Q: The target is a polymer-forming cytoskeletal family protein from Bacteriovoracales, and the binder is a 72-residue miniprotein.
Target sequence: MAEYIEIKQQEFSFFGKGSSITGKFNLRGTTRLSSSVEGELTMTDSSDLTIETEGQFLGTINCHNVEIHGRFSGKINATGKVTIFPSAFVKGELIARSINIGPGASVNINGHTLEK
Starting binder sequence: ENPMNIIIKYIPLLYEKGKAKSPEIVFLGPDYVLPILQLVNGKEEKILLNVNDPLEEIDRKMEEFAESIIAQ

Predicted complex (target, then binder):
């Protein structure tokens, strides 16, 4: 049998713009949010999570790494790095190993390090 | 008002002065944070801060840290 299949089954999620979604999400694979999402989102693997420029999230995110270009309000529990881009608006509590903050980002983080 | 917001207020200045290109804040347990700055000149600068210190002390330390980097 020829090995012509270039794309294996990929685990990914894309939440397209114009949508408003509420719920509890358990996701695998690269995930990109360009919509308005509210609730609890858990990445069940170490795949990248991105809140794109037009995306916004309200609630709790549990992940490894996350990139934020859009809007976030709530709590992030990251086992790795949170990267906040210049276009971002981030409010709430960030638990992570480290954060990177781009110039011009609007950040109001309540609290401090991973534990009180 | 809290240690993170104090640290964050100095980051735009370092970007604006063209000294930093990859600032990162590393959390070291419940009591310490470690801002690490990769500078455009190839150097790495960092400062260890105790989040339990008075906010004025954290602000003073960050101000001196930023001034020393800008002077480079």
Nothing here is measured in a laboratory: the structures are modelled, and each effect is called from how a structure prediction model rates the interface. The first mutant is P23R/E24K, on the binder's first strand. What do those two residues do beforehand, and what happens?

A: Pro23 makes a backbone hydrogen bond to the target's Asn100. Next to it, Glu24 hydrogen-bonds to the target's Ser98 and packs against it. The double substitution is predicted to be very harmful, so the starting design remains the working design. The model no longer places the binder with confidence, which leaves no new contacts to read. One likely factor is charge: the target's Lys81 is close by, and a lysine at 24 would set positive against positive. The mutant can't show how much Arg23 adds to the problem.

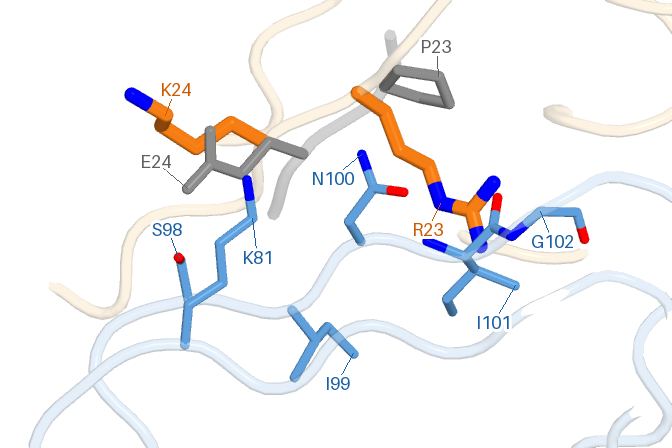
Close-up of P23R/E24K laid onto the earlier pose, with the old side chains in gray, the new ones in orange and target residues including Lys81, Ser98 and Asn100 in blue. Only one of the repeated predictions is pictured each time, with dashes for its possible hydrogen bonds; the text goes by what most predictions agree on, which may be fewer bonds.

Q: Next is I11L/Y15W/F27W, which alters two helix residues and one on the first strand. What does each touch before the change?

A: Ile11 packs on the target's Ile101, and Tyr15 on its Gly102 and Pro103. Phe27 pairs backbone to backbone with Arg97 while its ring covers Ser98, Ile99 and Thr113. Predicted binding is essentially unchanged, and the substitutions are not carried forward. Leu11 still packs on Ile101, Trp15 adds Ile101 to its contacts, and Trp27 keeps its backbone pairing and reaches Gly111 and His112 as well. Pro23 also gains a backbone pairing with Ile101. The likely reason for so little change is that every replacement stays large and mostly nonpolar, and both aromatic positions stay aromatic.

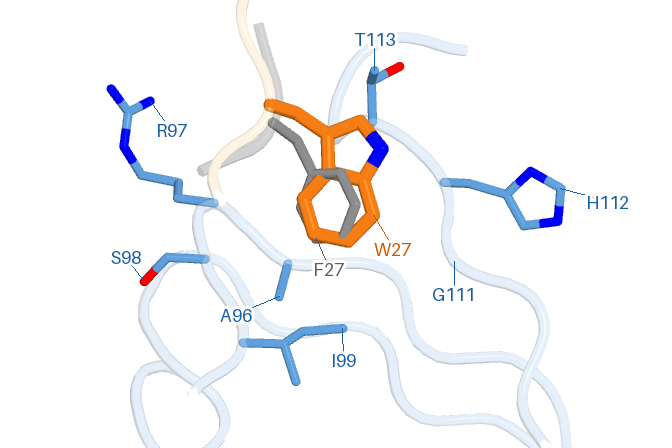
Close-up of F27W beside the target's Arg97, Ser98, Ile99, Gly111, His112 and Thr113.

Q: What about N2H/I8D, at the start of the binder and on its first helix?

A: Asn2 sits in the loop before the helix, and its side chain hydrogen-bonds to the backbone of the target's Ile109. Ile8 faces the target's Ile101 and Ile109. Computed binding goes down sharply, and the working design stays as it is. The binder's placement becomes uncertain, so any new contacts are unknown. Asp8 is the easier half to explain, since it would put a negative charge against two greasy isoleucines. The effect of His2 can't be separated from it.

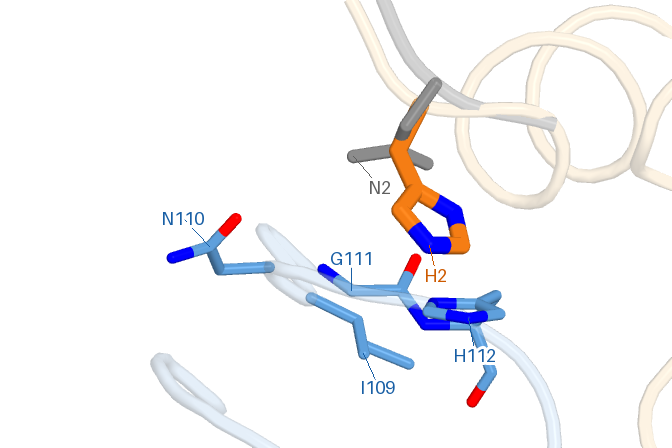
Close-up of N2H laid onto the earlier pose, near the target's Ile109, Asn110, Gly111 and His112.

Q: The next mutant is I11T/Y15S/E24F. Which contacts are at stake?

A: Three separate ones: Ile11 against the target's Ile101, Tyr15 against Gly102 and Pro103, and Glu24's hydrogen bond and packing at Ser98. The mutant is predicted to bind far worse and is dropped. No dependable arrangement comes out of the model. Thr11 and Ser15 are smaller and more polar than the residues they replace, while Phe24 gives up a charge, so lost packing and lost polar contact may both contribute. The result doesn't divide the blame among the three.

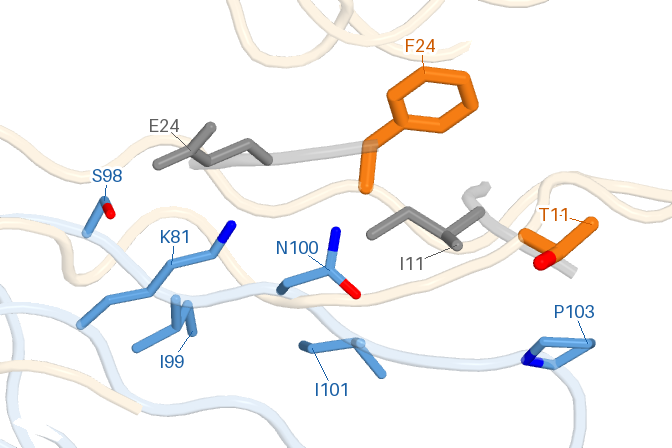
Close-up of I11T and E24F laid onto the earlier pose, with the target's Lys81, Ser98, Asn100, Ile101 and Pro103 among the residues drawn.

Q: I8M/V26L/G29A looks gentler, with each residue swapped for another nonpolar one. Where do these positions sit?

A: Ile8 is on the helix, packed against the target's Ile101 and Ile109. Val26, on the first strand, only grazes Arg97 and Ser98, and Gly29, in the following loop, just reaches Thr113. Even so, there is a large predicted loss, and none of the three is kept. The model has no settled pose for this mutant. The earlier contacts don't explain so large a drop, and the culprit could be any of the substitutions or their combination.

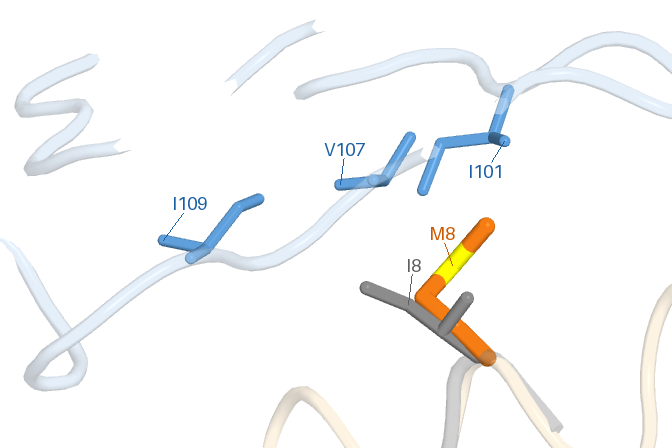
Close-up of I8M laid onto the earlier pose, near the target's Ile101, Val107 and Ile109.

Q: Now P12A/I36V, with one residue on the first helix and one on the second strand. Do they touch the target at all?

A: Neither has a steady contact with it. The pair is nonetheless predicted to be helpful, a plain gain, and both substitutions are carried into the working design. Ala12 and Val36 don't touch the target either, and Ile11 even loses its packing on Ile101. The contacts therefore don't account for the improvement, and the mutant can't say which substitution matters.

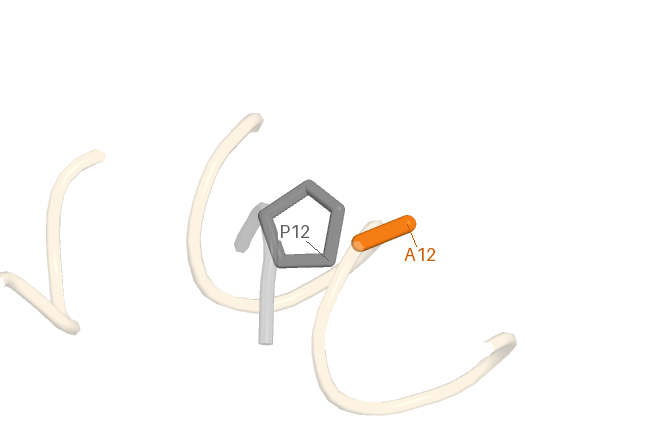
Close-up of P12A on the binder's helix, where no target residue is close enough to be drawn.

Q: On that updated design, E24I/I25F/P30Y changes two neighbours on the first strand and a loop residue. What are they doing now?

A: Glu24 now forms a salt bridge with the target's Lys81 in addition to its hydrogen bond and packing at Ser98. Ile25 pairs backbone to backbone with Ile99, and Pro30 is only marginally in contact with Thr113. Predicted binding is greatly reduced, so the working design is untouched. The new contacts can't be read with any confidence. Ile24 has no charge to offer Lys81, which is a probable part of the loss, though Phe25 and Tyr30 may share in it.

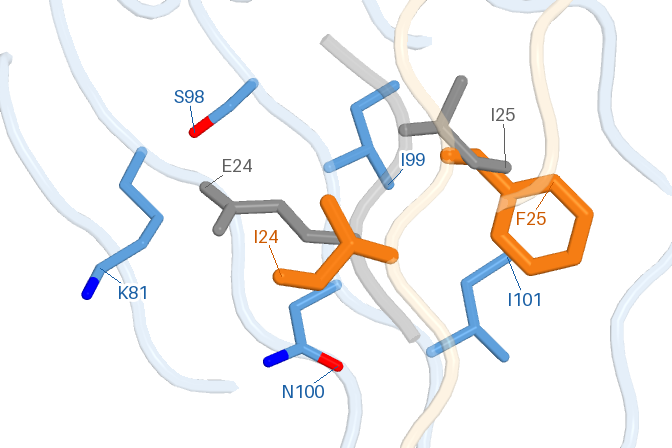
Close-up of E24I and I25F beside the target's Lys81, Ser98, Ile99, Asn100 and Ile101.

Q: And I25L/V26D, on the same strand?

A: Ile25 contributes its backbone pairing with the target's Ile99, and Val26 lies at the fringe of Arg97 and Ser98. This mutant is predicted to be much worse than the working design, and it is set aside. Its pose is too uncertain to interpret. Leu25 is a mild change and Asp26 adds a charge, but the known contacts give no clear reason for a fall of this size.

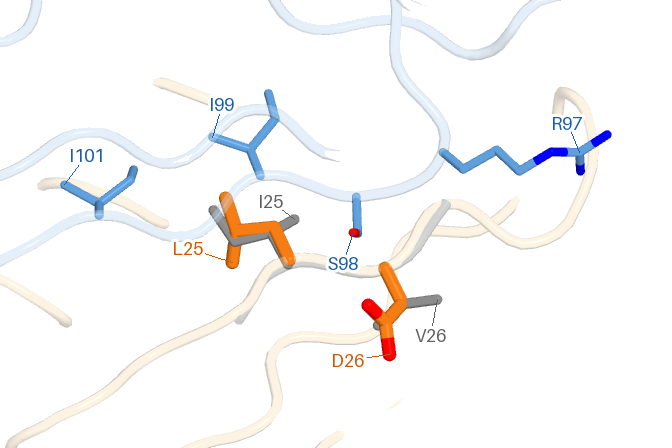
Close-up of I25L/V26D near the target's Arg97, Ser98, Ile99 and Ile101.

Q: E24Q/F27I keeps position 24 polar and position 27 nonpolar. Is that enough?

A: Before the change, Glu24 has its salt bridge to Lys81 and its contacts with Ser98. Phe27 pairs with Arg97 through the backbone and packs on Ser98, Ile99, His112 and Thr113. The prediction is strongly harmful, and neither substitution is retained. Again the binder can't be placed reliably. Gln24 is neutral and so can't replace the salt bridge, while Ile27 is smaller than phenylalanine and not aromatic. Either could plausibly hurt, and they aren't tested apart.

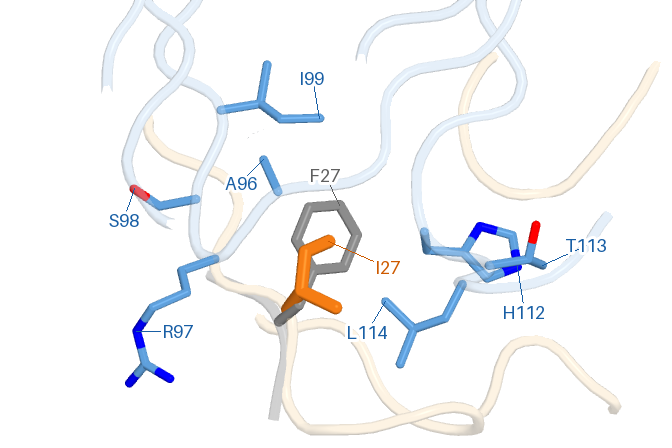
Close-up of F27I among the target's Arg97, Ser98, Ile99, His112 and Thr113.

Q: Then comes E16G/A20L/P23A. What do these three contact?

A: Glu16, on the helix, and Ala20, in the loop after it, have no steady contact with the target. Pro23 makes its backbone hydrogen bond to Asn100. Computed binding goes up by a large margin, and all three substitutions join the working design. Gly16 and Leu20 still don't touch the target. Ala23 now pairs backbone to backbone with Ile101, and Tyr15 packs on Ile101 too. The closer engagement of Ile101 may help, but it can't be the whole story: the earlier mutant with Trp15 and Trp27 showed the same two contacts without any gain. Credit stays with the trio.

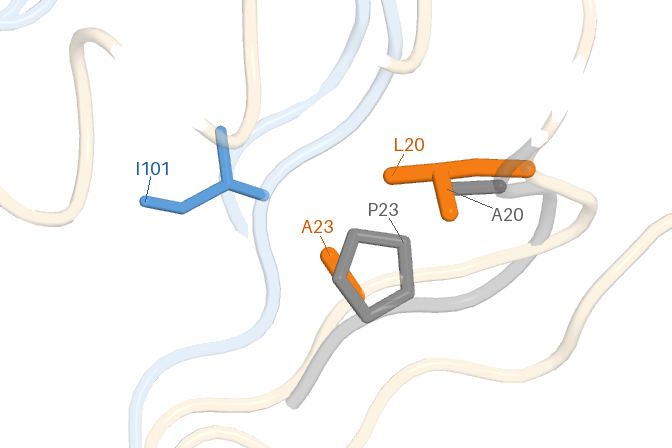
Close-up of P23A and A20L, with the target's Ile101 drawn.

Q: With alanine now at 23, what does N5D/A23F do?

A: Asn5, near the start of the helix, hydrogen-bonds through its side chain to the target's Asn108 and to the backbone of Ile109. Ala23 holds the backbone pairing with Ile101. The double substitution is predicted to bind far worse, and the working design stands. No trustworthy pose remains for comparison. Phe23 is much bulkier than alanine and may not fit where the strand lies close to the target, but Asp5 also changes a residue with two hydrogen bonds, so the cause stays open.

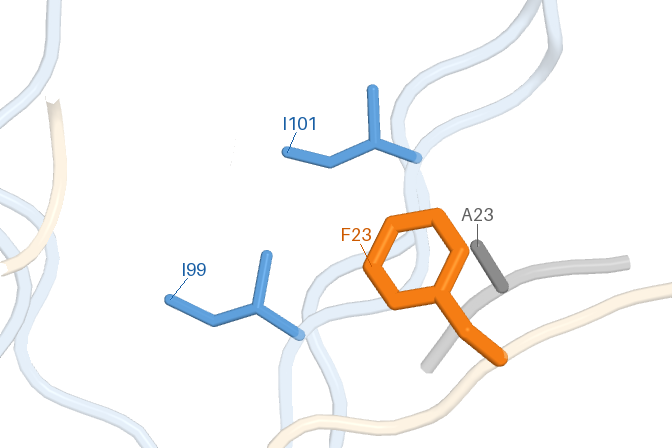
Close-up of A23F near the target's Ile99 and Ile101.

Q: What of M4Q/N5V/I25L?

A: Met4 packs on the target's Ile109, Asn110 and Gly111, next to Asn5 with its two hydrogen bonds, while Ile25 pairs with Ile99. Predicted binding is much reduced, and nothing is carried forward. This time the new contacts are visible. Gln4 hydrogen-bonds to the backbone of Gly111 but packs only on that residue, Val5 merely brushes Ile109, and Asn2 loses its hydrogen bond. Leu25 keeps its pairing and adds packing on Ile101. The likeliest weakness is Val5, whose nonpolar side chain can't form the hydrogen bonds asparagine made.

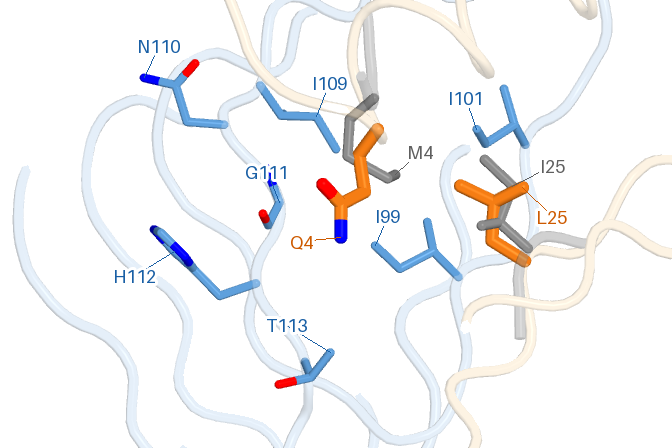
Close-up of M4Q and I25L near the target's Ile99, Ile101, Ile109, Asn110 and Gly111.

Q: Position 4 changes again in M4K/P30L. What happens there?

A: Met4 starts with the same packing on Ile109, Asn110 and Gly111, and Pro30 with its faint contact at Thr113. A large predicted loss follows, and the mutant is rejected. Lys4 hydrogen-bonds to the backbone of the target's Leu94 and still packs on Ile109, but no longer on Asn110 or Gly111. Leu30 touches nothing. Asn5 gains packing on Ile109, whereas Asn2 loses Asn110 and Phe27 loses Thr113. A charged lysine is probably a poorer packing residue here than methionine.

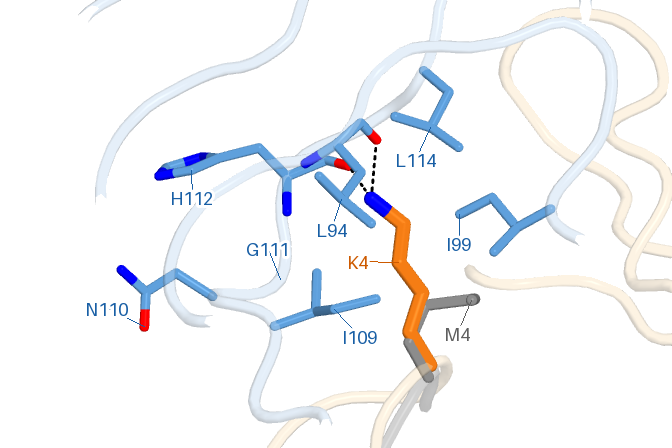
Close-up of M4K near the target's Leu94, Ile109, Asn110 and Gly111.

Q: Y15F/I25F keeps position 15 aromatic and makes position 25 so. How does it fare?

A: Tyr15 begins with a side-chain hydrogen bond to the backbone of Ile101 and packing on Ile101, Gly102 and Pro103. Ile25 has its backbone pairing with Ile99. The pair is predicted to be very harmful and is not adopted. Phe15 keeps only Gly102 and Pro103. Phe25 retains the pairing and packs on Ile99 and Ile101. Phenylalanine lacks tyrosine's hydroxyl, which would explain the missing hydrogen bond, though Phe25 may also be to blame.

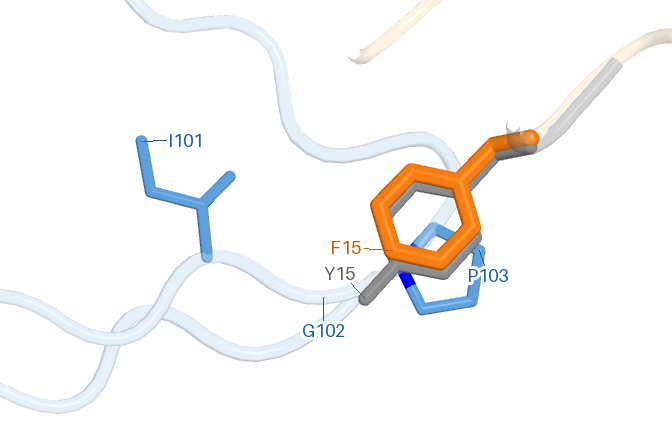
Close-up of Y15F near the target's Ile101, Gly102 and Pro103.

Q: And N2F/E24I?

A: Asn2 hydrogen-bonds to the backbone of Ile109 and packs on Asn110. Glu24 brings its salt bridge to Lys81 and its contacts with Ser98. The mutant is predicted to be worse, plainly though less drastically than many others, and the working design is kept. Phe2 packs on Asn110 and Gly111 without the hydrogen bond, and Ile24 is left packing on Asn100 alone. Two nonpolar side chains have replaced polar contacts, which probably accounts for the loss.

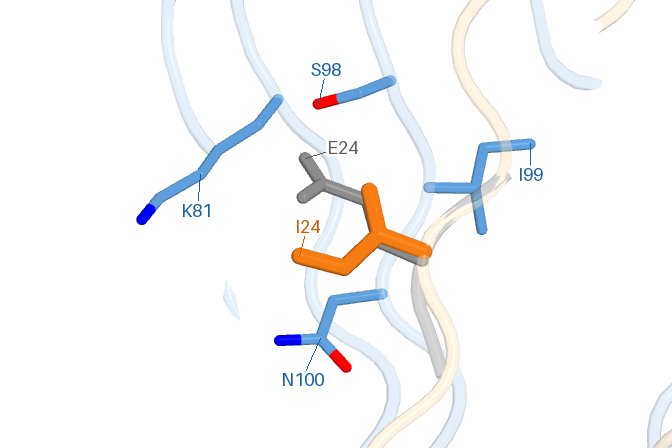
Close-up of E24I near the target's Lys81, Ser98, Ile99 and Asn100.

Q: What about I11V/V40K, on the helix and in a loop?

A: Neither Ile11 nor Val40 has a steady contact with the target in the working design. The two substitutions are predicted to be harmless: binding is about the same, and the working design keeps its original residues. Val11 and Lys40 make no steady contact either, which fits the flat result.

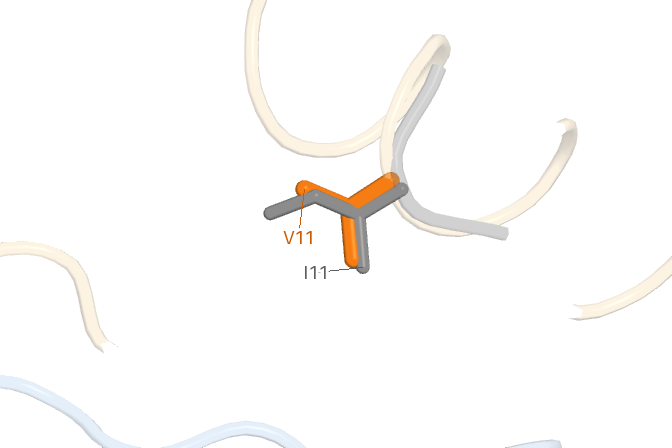
Close-up of I11V on the binder's helix, where no target residue is close enough to be drawn.

Q: Which design ends up best?

A: The one carrying P12A, E16G, A20L, P23A and I36V, predicted to bind far better than the start.
Final binder sequence: ENPMNIIIKYIALLYGKGKLKSAEIVFLGPDYVLPVLQLVNGKEEKILLNVNDPLEEIDRKMEEFAESIIAQ

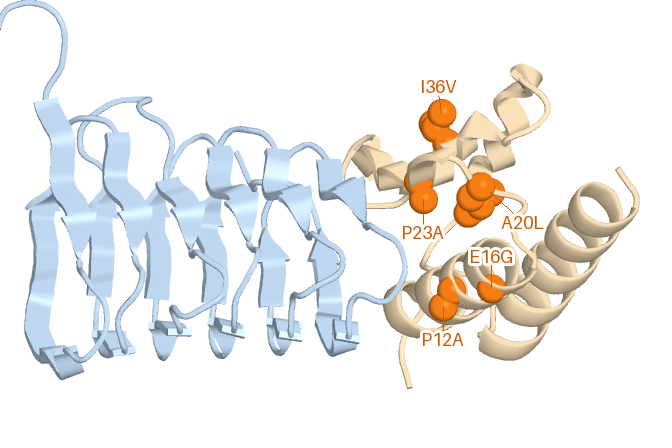
The whole final complex, with the target in pale blue, the binder in pale orange and the side chains that differ from the start as orange spheres.

Q: So what does this target want from a binder?

A: The predictions favor a first strand that pairs with the target's edge at Arg97, Ile99 and Ile101, beside a helix that covers its isoleucines.

On the strand, position 24 gives the steadiest lesson. Glutamate suits Lys81 and Ser98, and every mutant that replaced it, with lysine, phenylalanine, glutamine or isoleucine, was predicted to be worse. Position 23 favors small alanine over phenylalanine or arginine. Position 25 favors isoleucine, since leucine and phenylalanine appeared only in losing mutants. Position 27 favors a large aromatic: tryptophan was tolerated, while isoleucine came with a loss.

On the helix and the loop before it, asparagine at 2 and 5 supplies hydrogen bonds around Asn108 and Ile109. Methionine at 4 and isoleucine at 8 supply nonpolar packing. Tyrosine at 15 offers both, and tryptophan was tolerated there. Position 11 accepts leucine or valine.

What to avoid is charge or extra polarity against the isoleucines, and nonpolar side chains where Glu24, Asn2 and Asn5 make polar contacts. Residues away from the interface deserve attention too, since P12A/I36V was predicted to help without touching the target. One doubt covers all of this: every mutant combined substitutions, so these are preferences of position, not proven single effects.